# Varying a nanobody against a Mop domain-containing protein

The target is a bacterial Mop domain-containing protein.

Target sequence: MKLSGRNQIPGEVVEIKFGDVVCEVVLQVGENQISGVITRTSVDNMELKIGDRVTALIKATEVSFIK

Starting nanobody sequence: QVQLQESGGGLVQPGGSLRLSCAASGFTVSTANLYWVRQAPGEGREWVSVIRGSSGKTYYADSVKGRFTIARDNVKNTLYLLMDSLKSDDTAVYYCAANPDPKIQSFRGAHWGQGTQVTVSS

Predicted structure:
């Protein structure tokens, strides 16, 4: 599979909050966490659950920095 | 007020079977997110199985698929883990855990039992 996203960050799903249309998925990456929002349908189709190892895909344009 | 109590652990030979029970009080198991999690000595926790509260669908870690079955009894308000074809790698303390709100699956926010020891040894 070839992907255009430059930031591919593997982690473990530690939380899912289920809304009617969307879900928040929280990924544990080392000592840090990444939160994403995807459709409820995507969560169901992926059979996504706590404990799954998945990779966050983040476009470079969506990254900001603070010093 | 929310309480979970595991039972049914013990010593079993490789290839053997066990049924773990988790009696729940303070919430109903029928709509909760329900989990079995295990921890071997010196290792991190492993999510063994999940019942998703909103749908009743079940999920398993790859390490136990085809060998373990998660189930619940809504009348007895009890969660079960049926373990077949046990291997030495299955030796661990097994915990039941729950998020009573069907909209939340969260390990950190979950209620936990005290655990029951399963030992698979020849």
């Amino acid at each position: 599979m070839k992907l255009s996203g430059r930031n591919q960050i593997p982690g473990e799903v530690v939380e899912i909050k289920f809304g009617d249309v969307v879900c928040e998925v929280v990924l544990q990456v080392g000592e840090n966490q990444i939160s994403g929002v995807i459709t409820r349908t995507s969560v169901d189709n992926m059979e996504l659950k706590i404990g799954d190892r998945v990779t966050a895909l983040i476009k470079a344009t969506e990254v900001s920095f603070i010093k | 007020q929310v309480q979970l109590q595991e039972s049914g652990g013990g010593l079993v030979q490789p290839g053997g079977s066990l049924r773990l029970s988790c009696a729940a009080s303070g919430f109903t198991v029928s709509t909760a997110n329900l989990y079995w999690v295990r921890q071997a000595p010196g290792e991190g926790r492993e999510w063994v199985s999940v019942i998703r509260g909103s749908s009743g669908k079940t999920y398993y870690a790859d390490s136990v698929k085809g060998r373990f079955t998660i189930a619940r009894d809504n009348v007895k308000n009890t969660l079960y883990l049926l373990m077949d074809s046990l291997k030495s790698d299955d030796t661990a303390v097994y915990y039941c855990a729950a998020n009573p709100d069907p909209k939340i699956q969260s390990f950190r926010g979950a209620h936990w039992g005290q655990g029951t020891q399963v030992t698979v040894s020849s």

All structures and binding effects described here are computed, not measured.

## CDR3 and the target strand

Trial 1 applies Q105M+F107A to the starting binder, and owing to these mutations the complex is predicted to strengthen. Both CDR3 positions keep their backbone hydrogen bonds, 105 with target I16 and 107 with target V14. Methionine rests against target I16 and F18, where glutamine lay against F18 and I50. A nonpolar side chain may suit this patch, though neither mutation is tested alone. In CDR2, R52 and S54 lose hydrogen bonds to the target, and R52 comes near the like charge of target R40. This variant becomes the parent, the design on which further mutations are made.

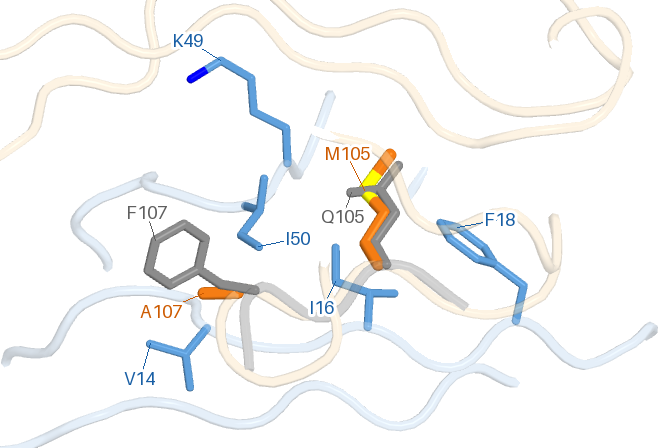
Q105M+F107A, with old side chains in gray, new ones in orange, and target V14, I16, F18, K49 and I50 in blue. The close-ups each come from a single predicted structure, whose polar contacts are dashed; some don't hold up in repeat predictions, and the text doesn't count them.

## The CDR loops around target F18, D44 and I50

Trial 2 assesses R52T+P102I, whose predicted binding is far weaker than the parent's. Binder R52 forms a salt bridge with D44 on a target helix and leans on target F18, which binder P102 only grazes. The variant cannot be placed reliably on the target, plausibly because short, neutral threonine cannot supply the salt bridge.

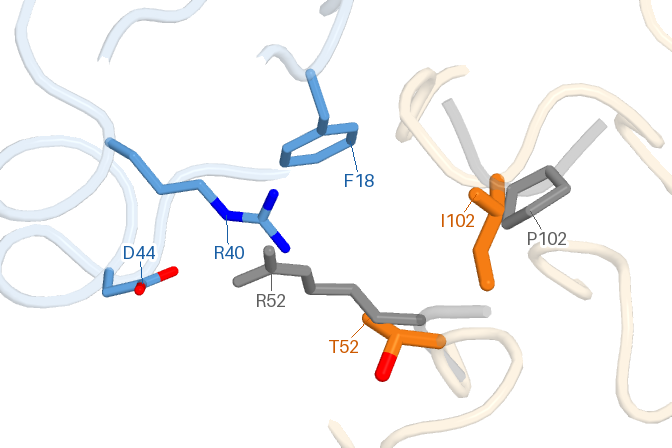
R52T+P102I laid onto the parent's pose, near target F18, R40 and D44.

In trial 3, the Y35K+Y59A variant is predicted to lose much of its affinity. In the parent, Y35 of CDR1 covers target I50, and Y59 of CDR2 lies along target E47 and K49. Putting a charge beside isoleucine or removing a broad ring could each explain why no dependable complex emerges.

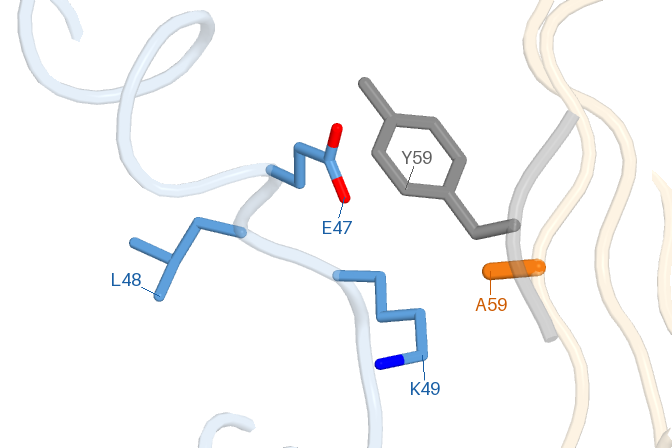
Y59A beside target E47, L48 and K49.

Trial 4 tries M105Q+G109D, and its modelled affinity appears far lower than the parent's. Binder G109 has no lasting target contact, and the variant's placement is uncertain, so contacts explain little. Because the starting design accommodates Q105, suspicion falls on replacing a flexible glycine, which may distort CDR3.

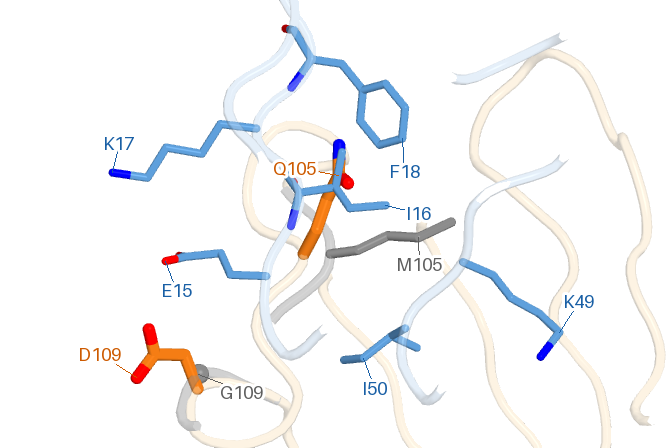
M105Q+G109D overlaid on the parent's pose, with target E15 to F18, K49 and I50.

In silico, Y35N+R52V in trial 5 should lower affinity sharply. Asparagine offers target I50 much less surface than tyrosine does, and valine cannot pair with target D44. Either loss might account for the lack of a settled binding mode.

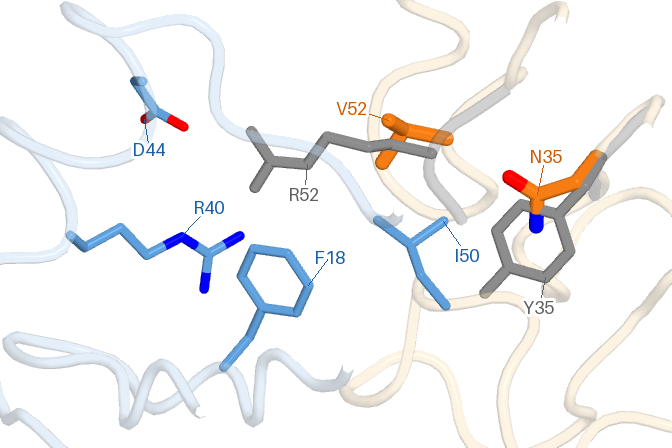
Y35N+R52V placed on the parent's pose, with target F18, R40, D44 and I50.

Owing to R52F+K103F in trial 6, the modelled complex weakens greatly and has no clear geometry. Phenylalanine preserves bulk at binder position 52 but removes the charge facing target D44. Binder K103 bonds to target F18 through its backbone, which phenylalanine could also do, so the missing salt bridge is the likelier cause.

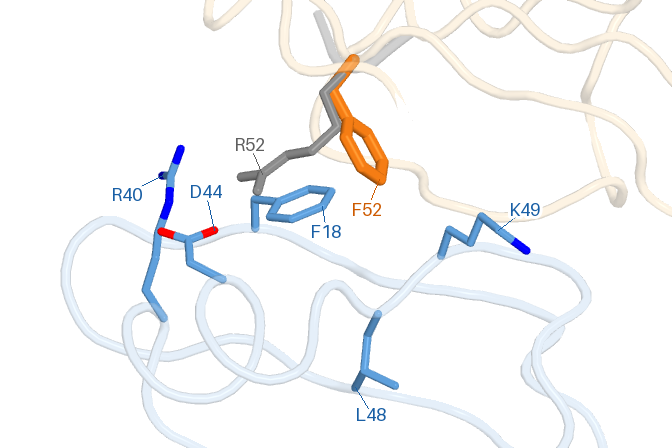
R52F superimposed on the parent's pose, among target F18, R40, D44, L48 and K49.

## The margins of CDR2 and CDR3

Trial 7 assesses S55D+R108S, whose predicted binding is stronger than the parent's. Neither position touches the target consistently before or after, so direct contacts do not explain the gain. Both mutations lower the binder's net charge, and they may act through longer-range electrostatics or loop shape. The pair is carried forward in the new parent.

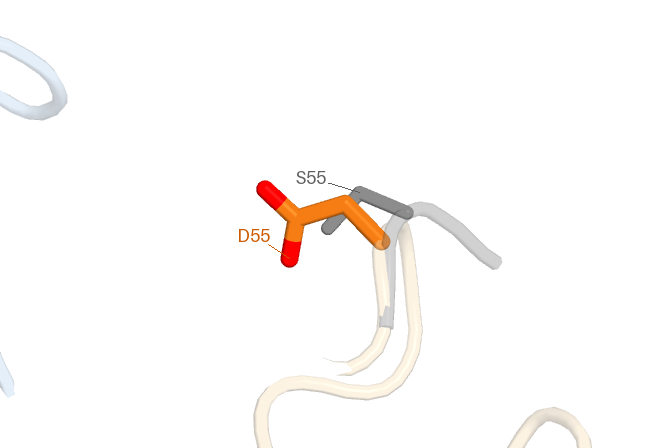
S55D, with no target residue near enough to be drawn.

## CDR3 positions 102 to 107 and the neighboring loops

The K103Y+M105N variant of trial 8 is expected to lose a great deal of affinity. In this parent, K103 and M105 pair with the backbone of target F18 and I16, respectively, and the methionine nestles among target I16, F18, K49 and I50. The variant finds no convincing fit, perhaps because asparagine is too short to span that patch, although the new tyrosine may contribute.

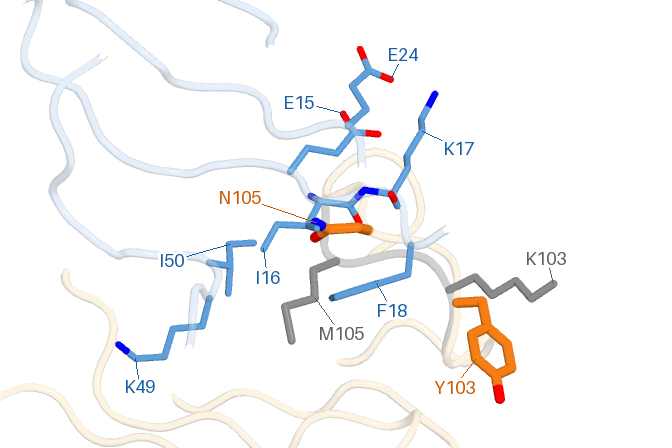
K103Y+M105N laid onto the parent's pose, with target E15 to F18, E24, K49 and I50.

With P102W+K103D in trial 9, computed affinity seems far below the parent's. Both binder positions sit by target F18, one brushing it and the other bonding to its backbone. Exchanging rigid proline for bulky tryptophan while reversing the adjacent charge could upset this pairing, but there is no trustworthy structure to confirm it.

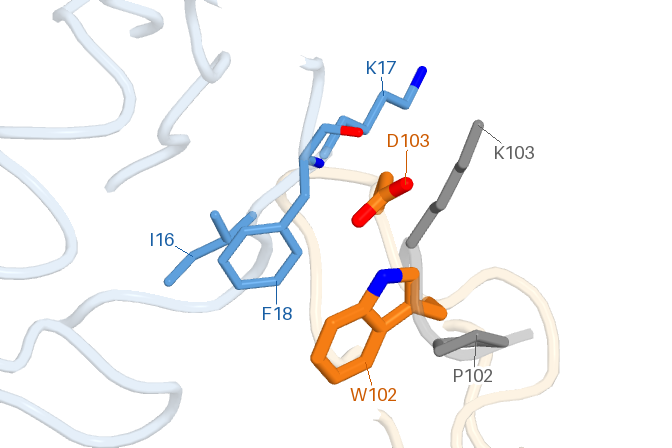
P102W+K103D overlaid on the parent's pose, beside target I16, K17 and F18.

By calculation, Y35R+K103D in trial 10 should cut affinity severely. Arginine replaces the ring against hydrophobic target I50 with a charged group, and aspartate again reverses the charge beside target F18. The binder's position becomes uncertain. K103D is shared with the previous trial, but its partner mutation could be responsible each time.

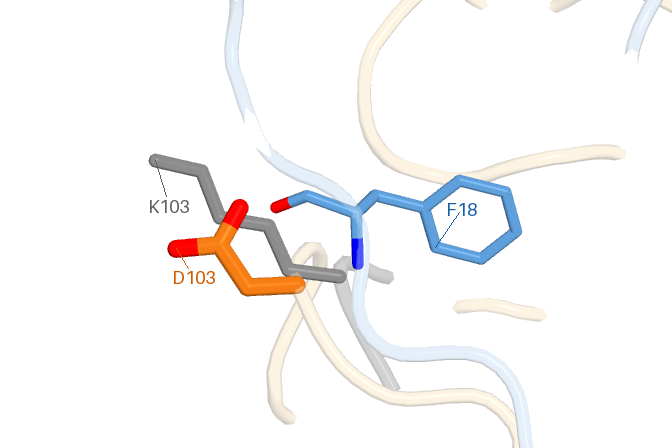
K103D next to target F18.

Owing to R52T+M105F in trial 11, the complex is predicted to weaken greatly. Threonine gives up the salt bridge to target D44, and a rigid ring may fit between target I16 and I50 less easily than flexible methionine. Without a reliable model of the complex, both remain inferences.

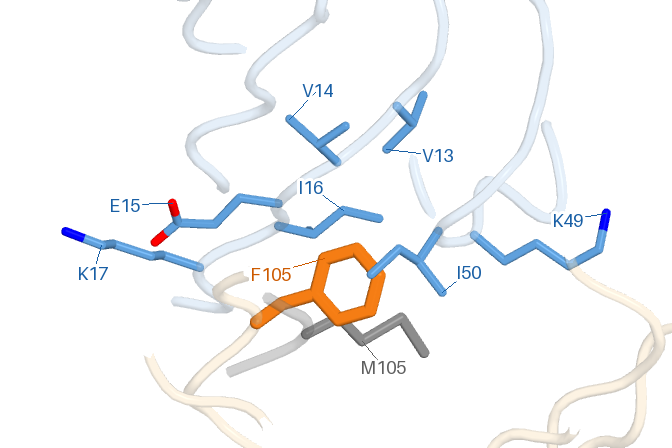
M105F placed on the parent's pose, with target V13 to K17, K49 and I50.

Trial 12 examines R52T+M105Y, and its computed binding is also far weaker than the parent's. The same salt bridge and methionine packing are at stake, and again no clear arrangement emerges. Since both aromatic substitutions come with R52T, these trials cannot show whether position 105 itself rejects a ring.

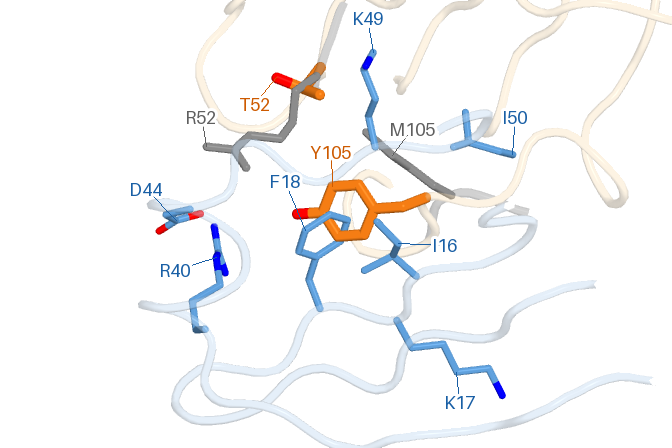
R52T+M105Y superimposed on the parent's pose, with target I16 to F18, R40, D44, K49 and I50.

In trial 13, the M105Q+A107L variant gains predicted affinity. Leucine keeps the backbone bond to target V14 and adds side-chain packing against it, which alanine lacks. Glutamine keeps the backbone bond to target I16, lies against target F18 and I50, and adds a hydrogen bond to the I50 backbone. These gains seem to outweigh the loss of methionine's packing on target I16 and K49, and of binder I104's on target K17.

This variant becomes the parent. M105Q also appears in trial 4 with the opposite outcome, a reminder that a paired result is no verdict on either mutation.

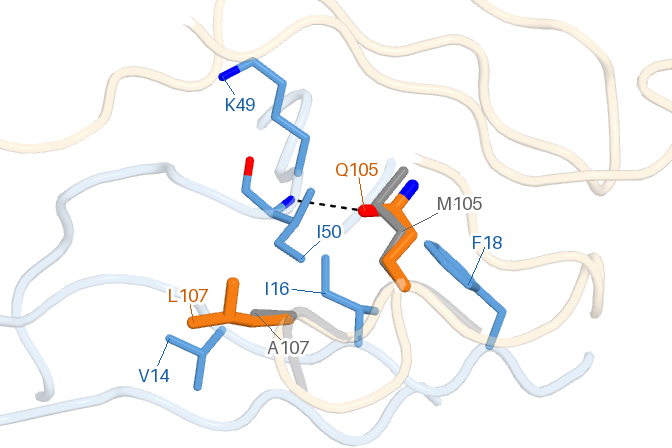
M105Q+A107L among target V14, I16, F18, K49 and I50.

For Y35V+S106K in trial 14, predicted affinity appears far lower than the parent's. Valine probably falls short of target I50, which the tyrosine reaches. Binder S106 sits against target E15, where lysine might seem a natural partner, yet the variant has no well-defined placement. Any charge attraction is apparently too little to rescue the pair.

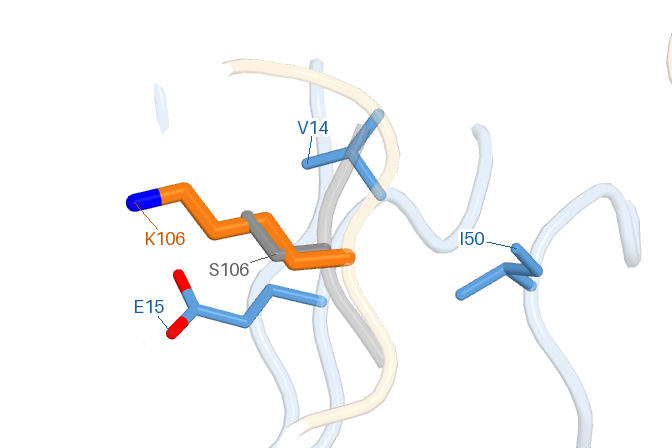
S106K near target V14, E15 and I50.

In silico, S106Y+L107I in trial 15 should reduce affinity steeply. Tyrosine may crowd target E15 where serine fits, and isoleucine, which branches closer to the backbone than leucine, may disturb the pairing with target V14. No credible complex is available to separate these possibilities.

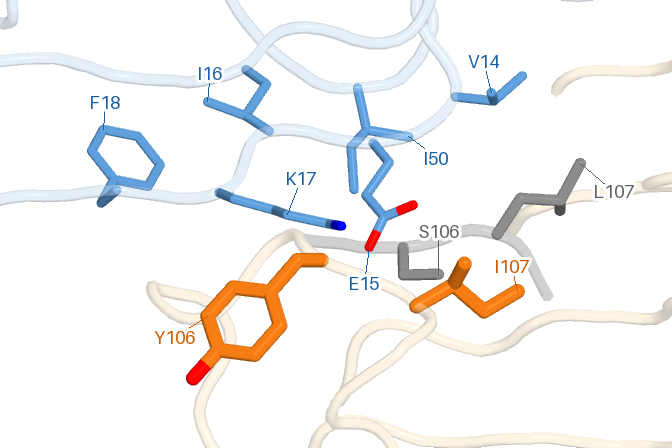
S106Y+L107I along target V14 to F18, with target I50.

## CDR2 and the target's helix and loop

Owing to V50K+L107Y in trial 16, the modelled complex weakens greatly. Binder V50 rests on target K49, so lysine there would bring like charges together. In CDR3, tyrosine may be too large to reproduce leucine's fit against target V14. Either could explain why the binder no longer settles into a definite position.

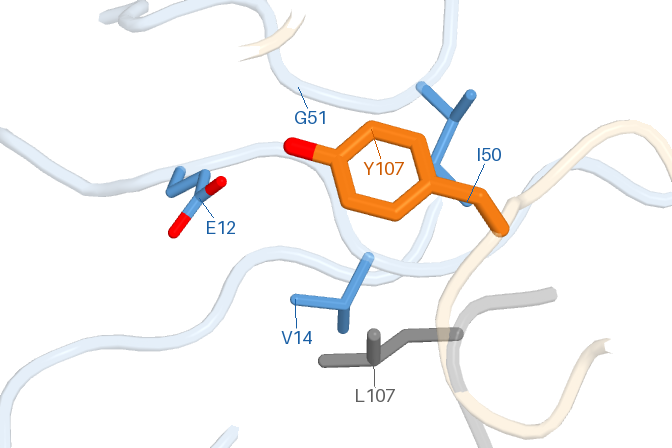
L107Y laid onto the parent's pose, near target E12, V14, I50 and G51.

Trial 17 assesses S54E+Y59R, whose predicted binding is about on par with the parent's. Glutamate turns serine's hydrogen bond with target R40 into a salt bridge, and arginine lies along target E47 and K49 as tyrosine does. Binder Q105, however, loses its packing against target I50. The changes may offset one another, or the salt bridge may add little in water. The parent is retained.

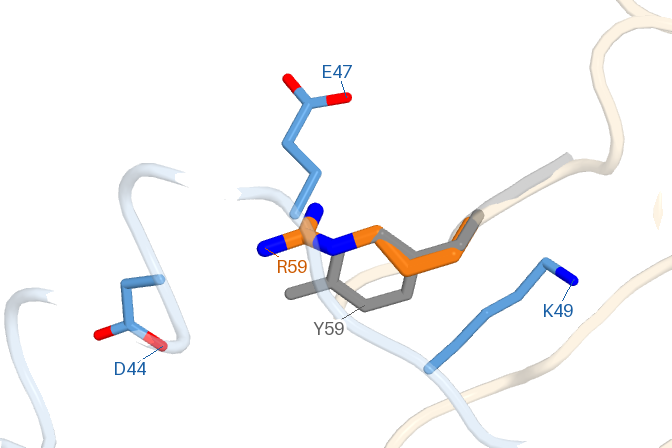
Y59R beside target D44, E47 and K49.

## The interface as a whole

The best design comes from trial 13. It differs from the start by S55D+F107L+R108S and is predicted to bind far better, with a confidently modelled interface.

Final sequence: QVQLQESGGGLVQPGGSLRLSCAASGFTVSTANLYWVRQAPGEGREWVSVIRGSDGKTYYADSVKGRFTIARDNVKNTLYLLMDSLKSDDTAVYYCAANPDPKIQSLSGAHWGQGTQVTVSS

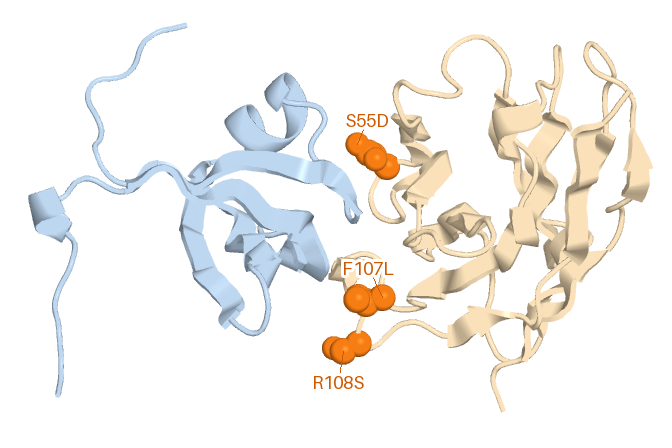
The final complex, with the target in pale blue, the binder in pale orange and side chains that differ from the start as orange spheres.

The predictions favor a CDR3 whose backbone at positions 103, 105 and 107 pairs with target F18, I16 and V14. The preferred side chains are glutamine at 105, reaching the backbone of target I50, together with leucine at 107, covering target V14. Binder P102, K103, small S106 and G109 are best left in place, while D55 and S108 are favored as a pair despite making no steady contact.

Around this strand, the favored binder keeps positive R52 opposite target D44, aromatic Y35 and W47 against target I50, and uncharged V50 against target K49, with framework R45 forming a salt bridge to target E12. Binder positions 54 and 59 seem more tolerant, taking a polar partner for target R40 and a long or aromatic side chain along target E47 and K49. The predictions argue against replacing binder R52 or Y35, enlarging S106, or putting lysine at position 50, although each warning rests on mutations tested in pairs.